Scientist: A phenylalanine sits on a loop beside a largely hydrophobic helical surface of our target, a DinB family protein from Paenibacillus.

The target sequence is: MGEIIFSQLEFVRSQTLKMVSALSEEQASIVPSGFRNHILWNLGHIALVHDAFAFQLTGRPSMIHVQYKDFFANGTSPENWTGDAPRLAEIIEILQQQPKQIVSQLSGKLEESVSKPYKTSSGFTLDSVEGFLNFSLYHEGMHFSVIKIYKHLIQS

The starting minibinder, 87 residues long, is: GKRVTVTVKFDDKDAKGNPPLVVTAEFDDGKVKAKLTDDDFDDGNLFAATATFDKATNEFTVTVTRFNLLAPDPNKPKSKTVKVKVQ

Modelled complex:
Amino acid sequence: MGEIIFSQLEFVRSQTLKMVSALSEEQASIVPSGFRNHILWNLGHIALVHDAFAFQLTGRPSMIHVQYKDFFANGTSPENWTGDAPRLAEIIEILQQQPKQIVSQLSGKLEESVSKPYKTSSGFTLDSVEGFLNFSLYHEGMHFSVIKIYKHLIQS
Amino acid sequence: GKRVTVTVKFDDKDAKGNPPLVVTAEFDDGKVKAKLTDDDFDDGNLFAATATFDKATNEFTVTVTRFNLLAPDPNKPKSKTVKVKVQ
């Protein structure tokens, strides 16, 4: 059984990082007209959700600061933030390290079941390490596409 | 200020089965805001909501723009516009 999921996670993350590599903090913080969040929020959200699905929901400690929920969880938005959000450089560093952390902690454990299955909003049930990691590919891909659209909109 | 809530529904073939979108538009202190009341992100679609207000006719013009995150060209969104008079 090959563990191709880890190279897929690394590939997807490399594409996300490449897409934002030339952006400044200011650019990443522009809320495009008609929307409620920005590129920085989407990057933080990717980091938060991958940490949750790879570690917290599989029974492992989080590897990111607990405040990430306050800024980047579903239902949050920049207009409602209180306090200083994590900066772009910090989020990029976390995003760069996550695939390595995931491989280090989860290699050889893909078939491991979890004690608390997770039901996605679409009704699909995730009940194994591999299931959570596979969903993370889809999740990052959707937010990658949002970031790509935002990047186009802010460059006018 | 002035405020309306409107329903916007896309009727193209790619929108079949999608629920209507609910937008709140406000005019206050010379500024117009529009906001989707639910998620602006839905099953491969990303939505923006904008509006203008015409003082002479007392009307909002509300536009929802749909970006297809899975389409061949994500830079070619579709838009739907609704005009609503304030009472």

How do they meet?

Colleague: Every structure and outcome here is a computed prediction, with nothing measured at the bench. That phenylalanine, target Phe35, touches binder Leu46, Ala48 and Phe67, while binder Phe41, Leu69 and Leu70 gather around target Met142.

Scientist: Would changing the binder's lysine 35 to arginine, phenylalanine 41 to leucine and leucine 46 to valine make binding weaker or stronger?

Colleague: Much weaker, by prediction, with no reliable bound arrangement. Binder Phe41 originally touches target Met142 and Val146, and binder Leu46 touches target Phe35, Val146 and Ile149. Shrinking both may leave gaps, whereas arginine keeps the charge that pairs with target Glu79.

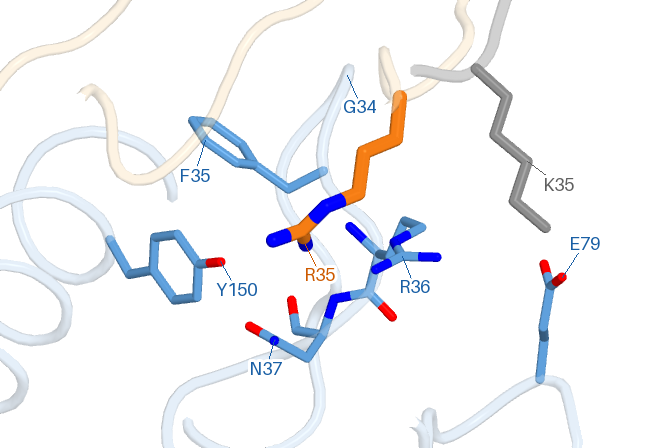
Lysine 35 to arginine on the earlier pose, old side chain gray and new orange, with target residues including Arg36 and Glu79 in blue. These views use one predicted model apiece and draw its polar contacts as dashes; a bond that most other predictions lack is treated as absent in the text.

Scientist: True or false: aspartate 38 to asparagine with leucine 69 to glutamate changes binding very little.

Colleague: False; predicted binding deteriorates sharply, and placement becomes uncertain. Binder Asp38 only grazes target Arg36, but binder Leu69 lies against target Met142, Ser145 and Val146, where burying a charge is probably costly.

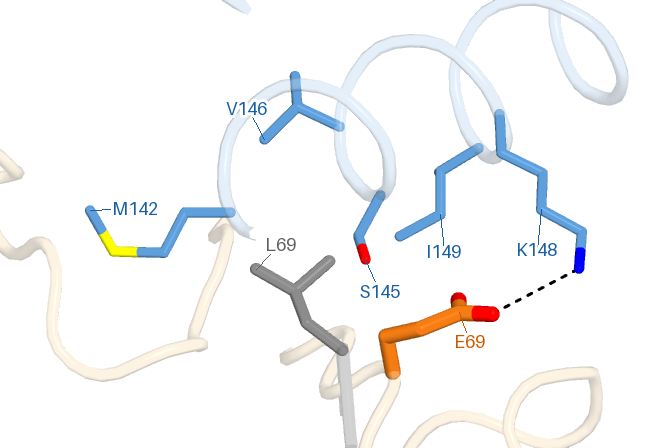
Leucine 69 to glutamate, with target Met142, Ser145 and Val146.

Scientist: Do lysine 35 to arginine, alanine 49 to glycine and proline 72 to glutamine cost us anything?

Colleague: Yes, much predicted binding is lost, and the contacts don't explain it. Arginine keeps the salt bridge to target Glu79, glycine keeps the backbone hydrogen bond to target Gly34, and binder position 72 has no lasting contact either way.

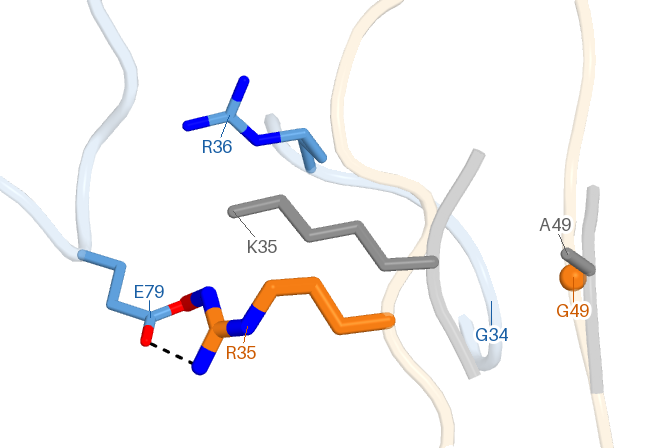
Lysine 35 to arginine and alanine 49 to glycine, with target Gly34, Arg36 and Glu79.

Scientist: Do lysine 35 to arginine, alanine 56 to lysine and leucine 70 to methionine weaken or strengthen the grip?

Colleague: Neither; the modelled grip is essentially unchanged, so the start remains the running best. Arginine still pairs with target Glu79, and binder position 56 makes no steady contact. Methionine gives up target Met142 and just brushes target Tyr138, suggesting some latitude there.

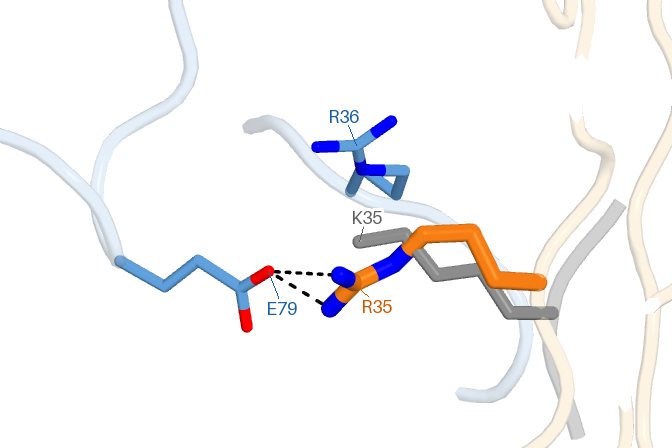
Lysine 35 to arginine, with target Arg36 and Glu79.

Scientist: Would a design with alanine 49 to histidine and leucine 70 to phenylalanine bind more weakly or more strongly?

Colleague: More weakly, the prediction says. Histidine adds a hydrogen bond to target Gly34, and phenylalanine reaches target Tyr138 as well as Met142, but binder Asn75 loses target His152. Extra contacts need not mean a better fit.

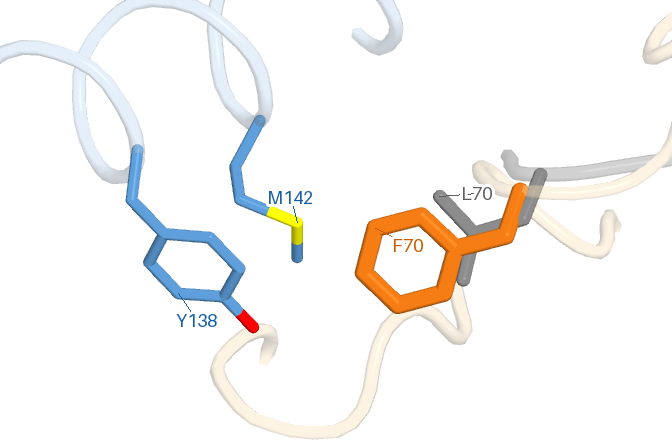
Leucine 70 to phenylalanine, with target Tyr138 and Met142.

Scientist: True or false: alanine 48 to arginine, asparagine 75 to aspartate and glutamine 87 to arginine change binding very little.

Colleague: False; computed binding deteriorates. Binder Arg48 gains a hydrogen bond to the backbone of target Ser33, but binder loop positions 74 and 75 release target Ile149 and His152, which may outweigh it. Binder position 87 stays unengaged.

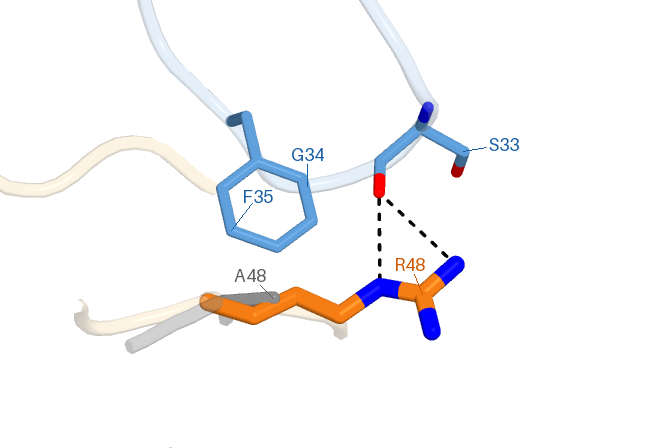
Alanine 48 to arginine, with target Ser33, Gly34 and Phe35.

Scientist: Is there a cost to leucine 46 to tyrosine, phenylalanine 47 to valine and alanine 48 to leucine?

Colleague: Yes, a large predicted loss, with no dependable docking. This binder strand runs along target Gly34 and Phe35, though its Phe47 hardly touches them. Larger side chains at 46 and 48 may crowd that close approach.

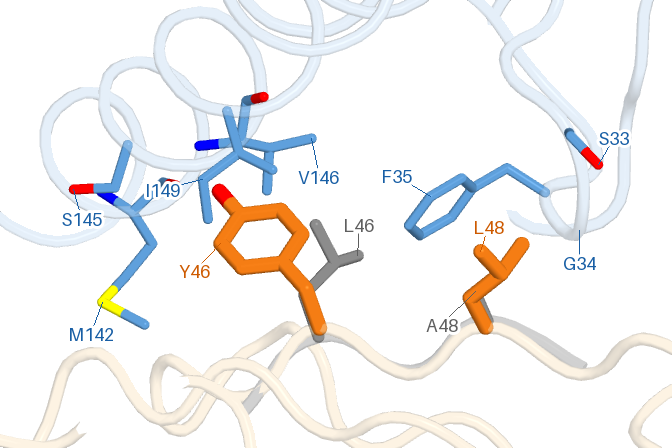
Leucine 46 to tyrosine and alanine 48 to leucine on the earlier pose, with target Gly34, Phe35, Val146 and Ile149.

Scientist: Does phenylalanine 41 to leucine with alanine 48 to valine loosen or tighten the grip?

Colleague: It loosens the predicted grip greatly, leaving no clear binding mode. Leucine may fit target Met142 and Val146 less well, or valine may crowd target Gly34 and Phe35; the two effects can't be separated.

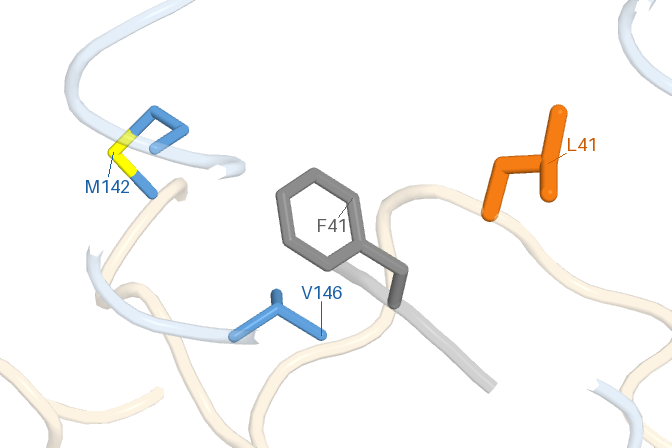
Phenylalanine 41 to leucine on the earlier pose, with target Met142 and Val146.

Scientist: Would leucine 46 to methionine with phenylalanine 67 to isoleucine make binding weaker or stronger?

Colleague: Far weaker is the expectation, and the binder finds no settled position. Both original residues press against target Phe35 and Ile149. Their replacements are hydrophobic too, so shape probably matters here.

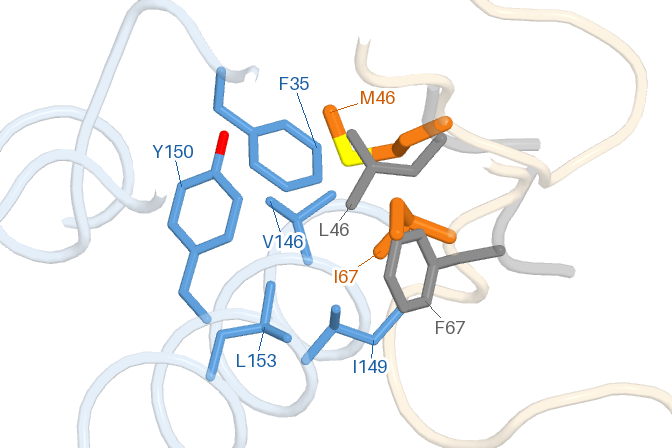
Leucine 46 to methionine and phenylalanine 67 to isoleucine on the earlier pose, with target Phe35, Val146 and Ile149.

Scientist: True or false: alanine 48 to proline with asparagine 75 to aspartate makes little difference.

Colleague: False; predicted binding falls steeply, with no trustworthy complex. Proline lacks a backbone amide hydrogen and may distort the strand facing target Gly34 and Phe35, while aspartate may disturb the contact with target His152.

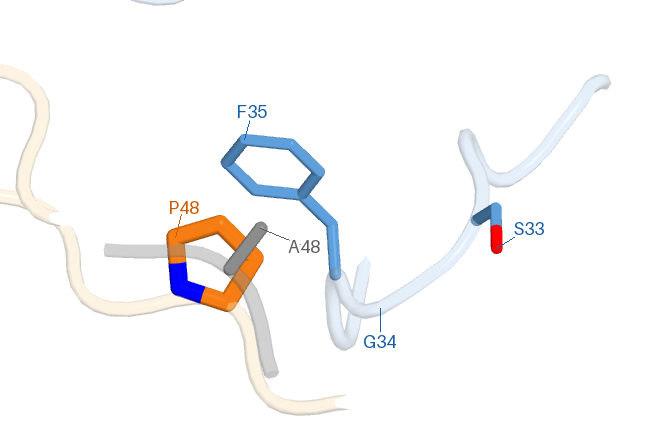
Alanine 48 to proline, with target Ser33, Gly34 and Phe35.

Scientist: Does phenylalanine 41 to isoleucine with aspartate 42 to glutamate cost us anything?

Colleague: No, it gains predicted binding and becomes the running best. Isoleucine keeps target Met142 and trades Val146 for His143. Where aspartate has no steady contact, glutamate hydrogen-bonds to target Thr120, Ser121 and Ser122, touches Phe135, and bonds through its backbone to Tyr138. Its extra methylene plausibly supplies the reach, though either substitution could contribute. Binder Lys35 loses its salt bridge to target Glu79.

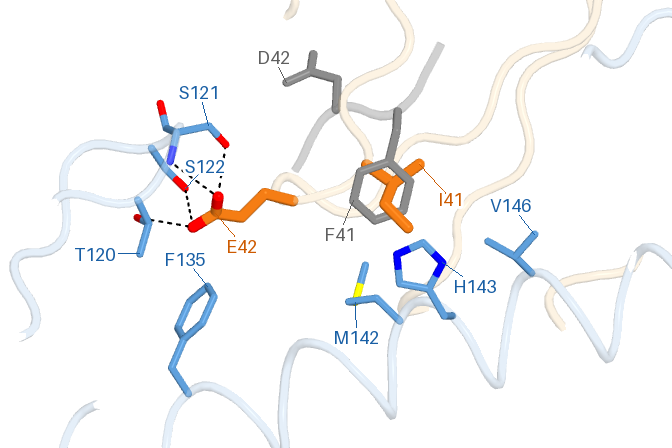
Aspartate 42 to glutamate and phenylalanine 41 to isoleucine, the old binder laid onto the new pose, with target Thr120, Ser121, Ser122, Met142 and His143.

Scientist: From that design, does glutamate 42 to aspartate with alanine 48 to proline weaken or strengthen the grip?

Colleague: It weakens the modelled grip severely, and placement is unreliable. The shorter acid probably falls short of the target's hydroxyl groups, but proline may also disrupt the binder strand.

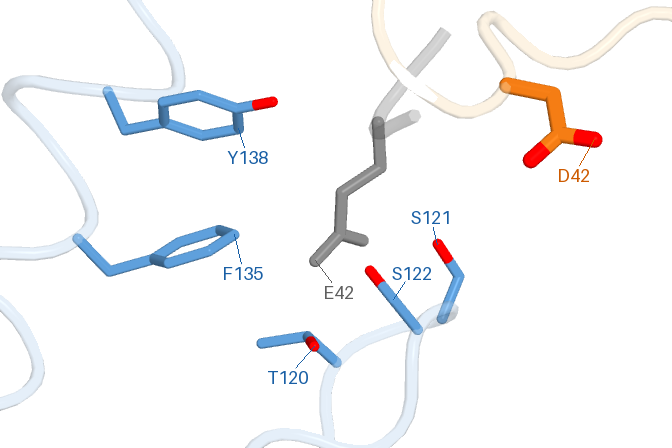
Glutamate 42 to aspartate on the earlier pose, with target Thr120, Ser121 and Ser122.

Scientist: Would isoleucine 41 to asparagine with asparagine 75 to aspartate bind more weakly than the running best, or more strongly?

Colleague: Much more weakly, by prediction, with no convincing arrangement. A polar amide probably substitutes poorly for isoleucine against target Met142 and His143, and the contact with target His152 may suffer too.

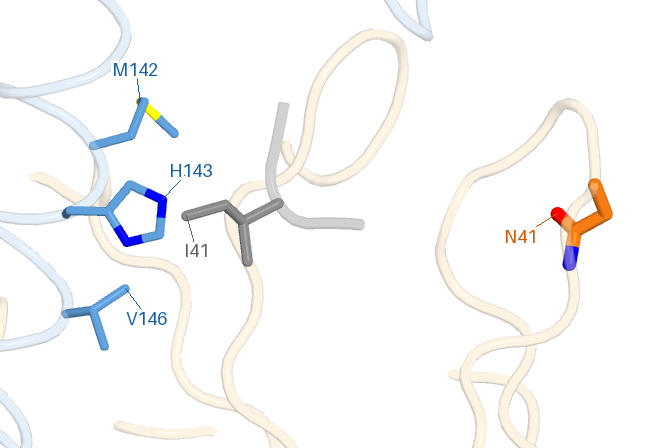
Isoleucine 41 to asparagine on the earlier pose, with target Met142, His143 and Val146.

Scientist: True or false: isoleucine 41 to glutamine, alanine 56 to lysine and asparagine 75 to aspartate change binding very little.

Colleague: False; computed binding deteriorates greatly. Glutamine loses target Met142 and His143, and neighbouring binder Glu42 loses its hydrogen bonds to target Thr120 and Ser121, suggesting that isoleucine steadies this loop. Aspartate leaves target His152 and only skims Ile149, while the lysine makes no lasting contact.

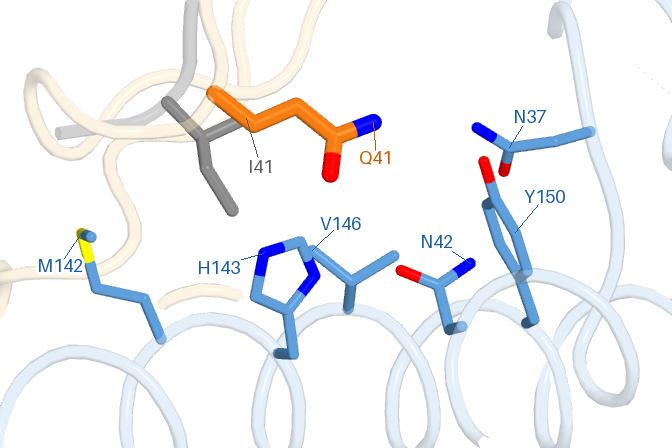
Isoleucine 41 to glutamine, with target Met142, His143 and Val146.

Scientist: Do phenylalanine 67 to leucine, leucine 70 to arginine and proline 74 to tyrosine cost any binding?

Colleague: Yes, the predicted loss is large, and docking is uncertain. The design removes a ring from against target Phe35, puts charge by Met142 and replaces a rigid proline beside Ile149. Any of these could be responsible.

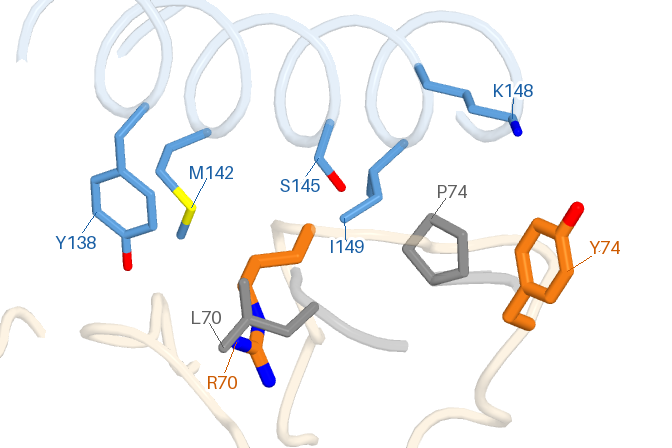
Leucine 70 to arginine and proline 74 to tyrosine on the earlier pose, with target Tyr138, Met142 and Ile149.

Scientist: Do threonine 37 to proline, phenylalanine 67 to tyrosine and asparagine 75 to leucine weaken or strengthen the grip?

Colleague: They strengthen the predicted grip and are carried forward. Tyrosine keeps a ring against target Phe35 and Ile149, while leucine touches target Ile149 as well as His152, plausibly extending the hydrophobic cover. Proline, like threonine, makes no steady contact but might stiffen its loop. The credit can't be divided.

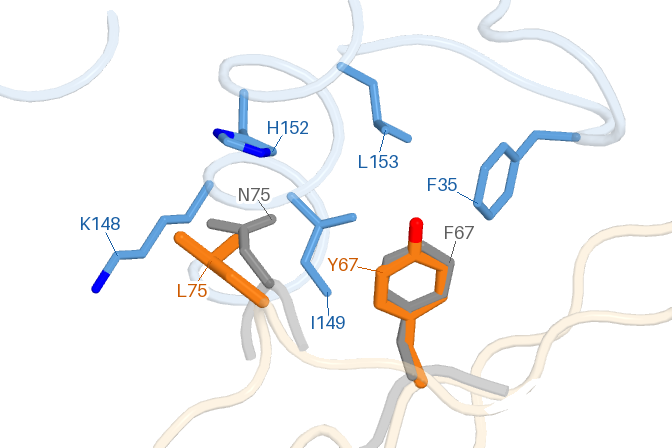
Phenylalanine 67 to tyrosine and asparagine 75 to leucine, with target Phe35, Ile149 and His152.

Scientist: Which design is best overall?

Colleague: That one, carrying Pro37, Ile41, Glu42, Tyr67 and Leu75. It is predicted to bind far better than the start, with a confidently modelled interface.

Its sequence is: GKRVTVTVKFDDKDAKGNPPLVVTAEFDDGKVKAKLPDDDIEDGNLFAATATFDKATNEFTVTVTRYNLLAPDPLKPKSKTVKVKVQ

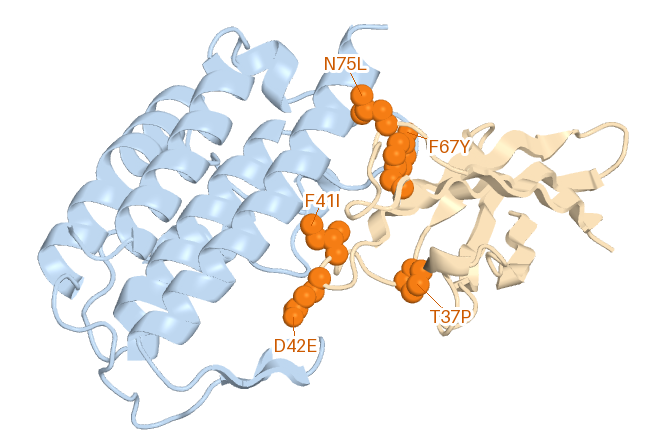
The final complex, target pale blue and binder pale orange, with side chains that differ from the start as orange spheres.

Scientist: What does this target want from a binder?

Colleague: The predictions favor closely fitted hydrophobic contacts: binder Leu46 and an aromatic ring at 67 against target Phe35 and Ile149, binder Ile41 and Leu69 around target Met142, and binder Leu75 by target Ile149 and His152. They also favor a small alanine at binder position 48, beside the backbone hydrogen bond from binder Ala49 to target Gly34.

Among polar contacts, they favor glutamate at binder position 42, long enough to reach target Thr120 and Ser121. In the final design, binder Asp40 also bonds to target Ser121, and binder Lys33 pairs with target Glu79.

They disfavor polar residues at binder position 41, charge at 69, aspartate at 75, bulk or proline at 48, replacing Leu46 or Ala49, and losing the ring at 67. Each warning is an inference from substitutions made in combination.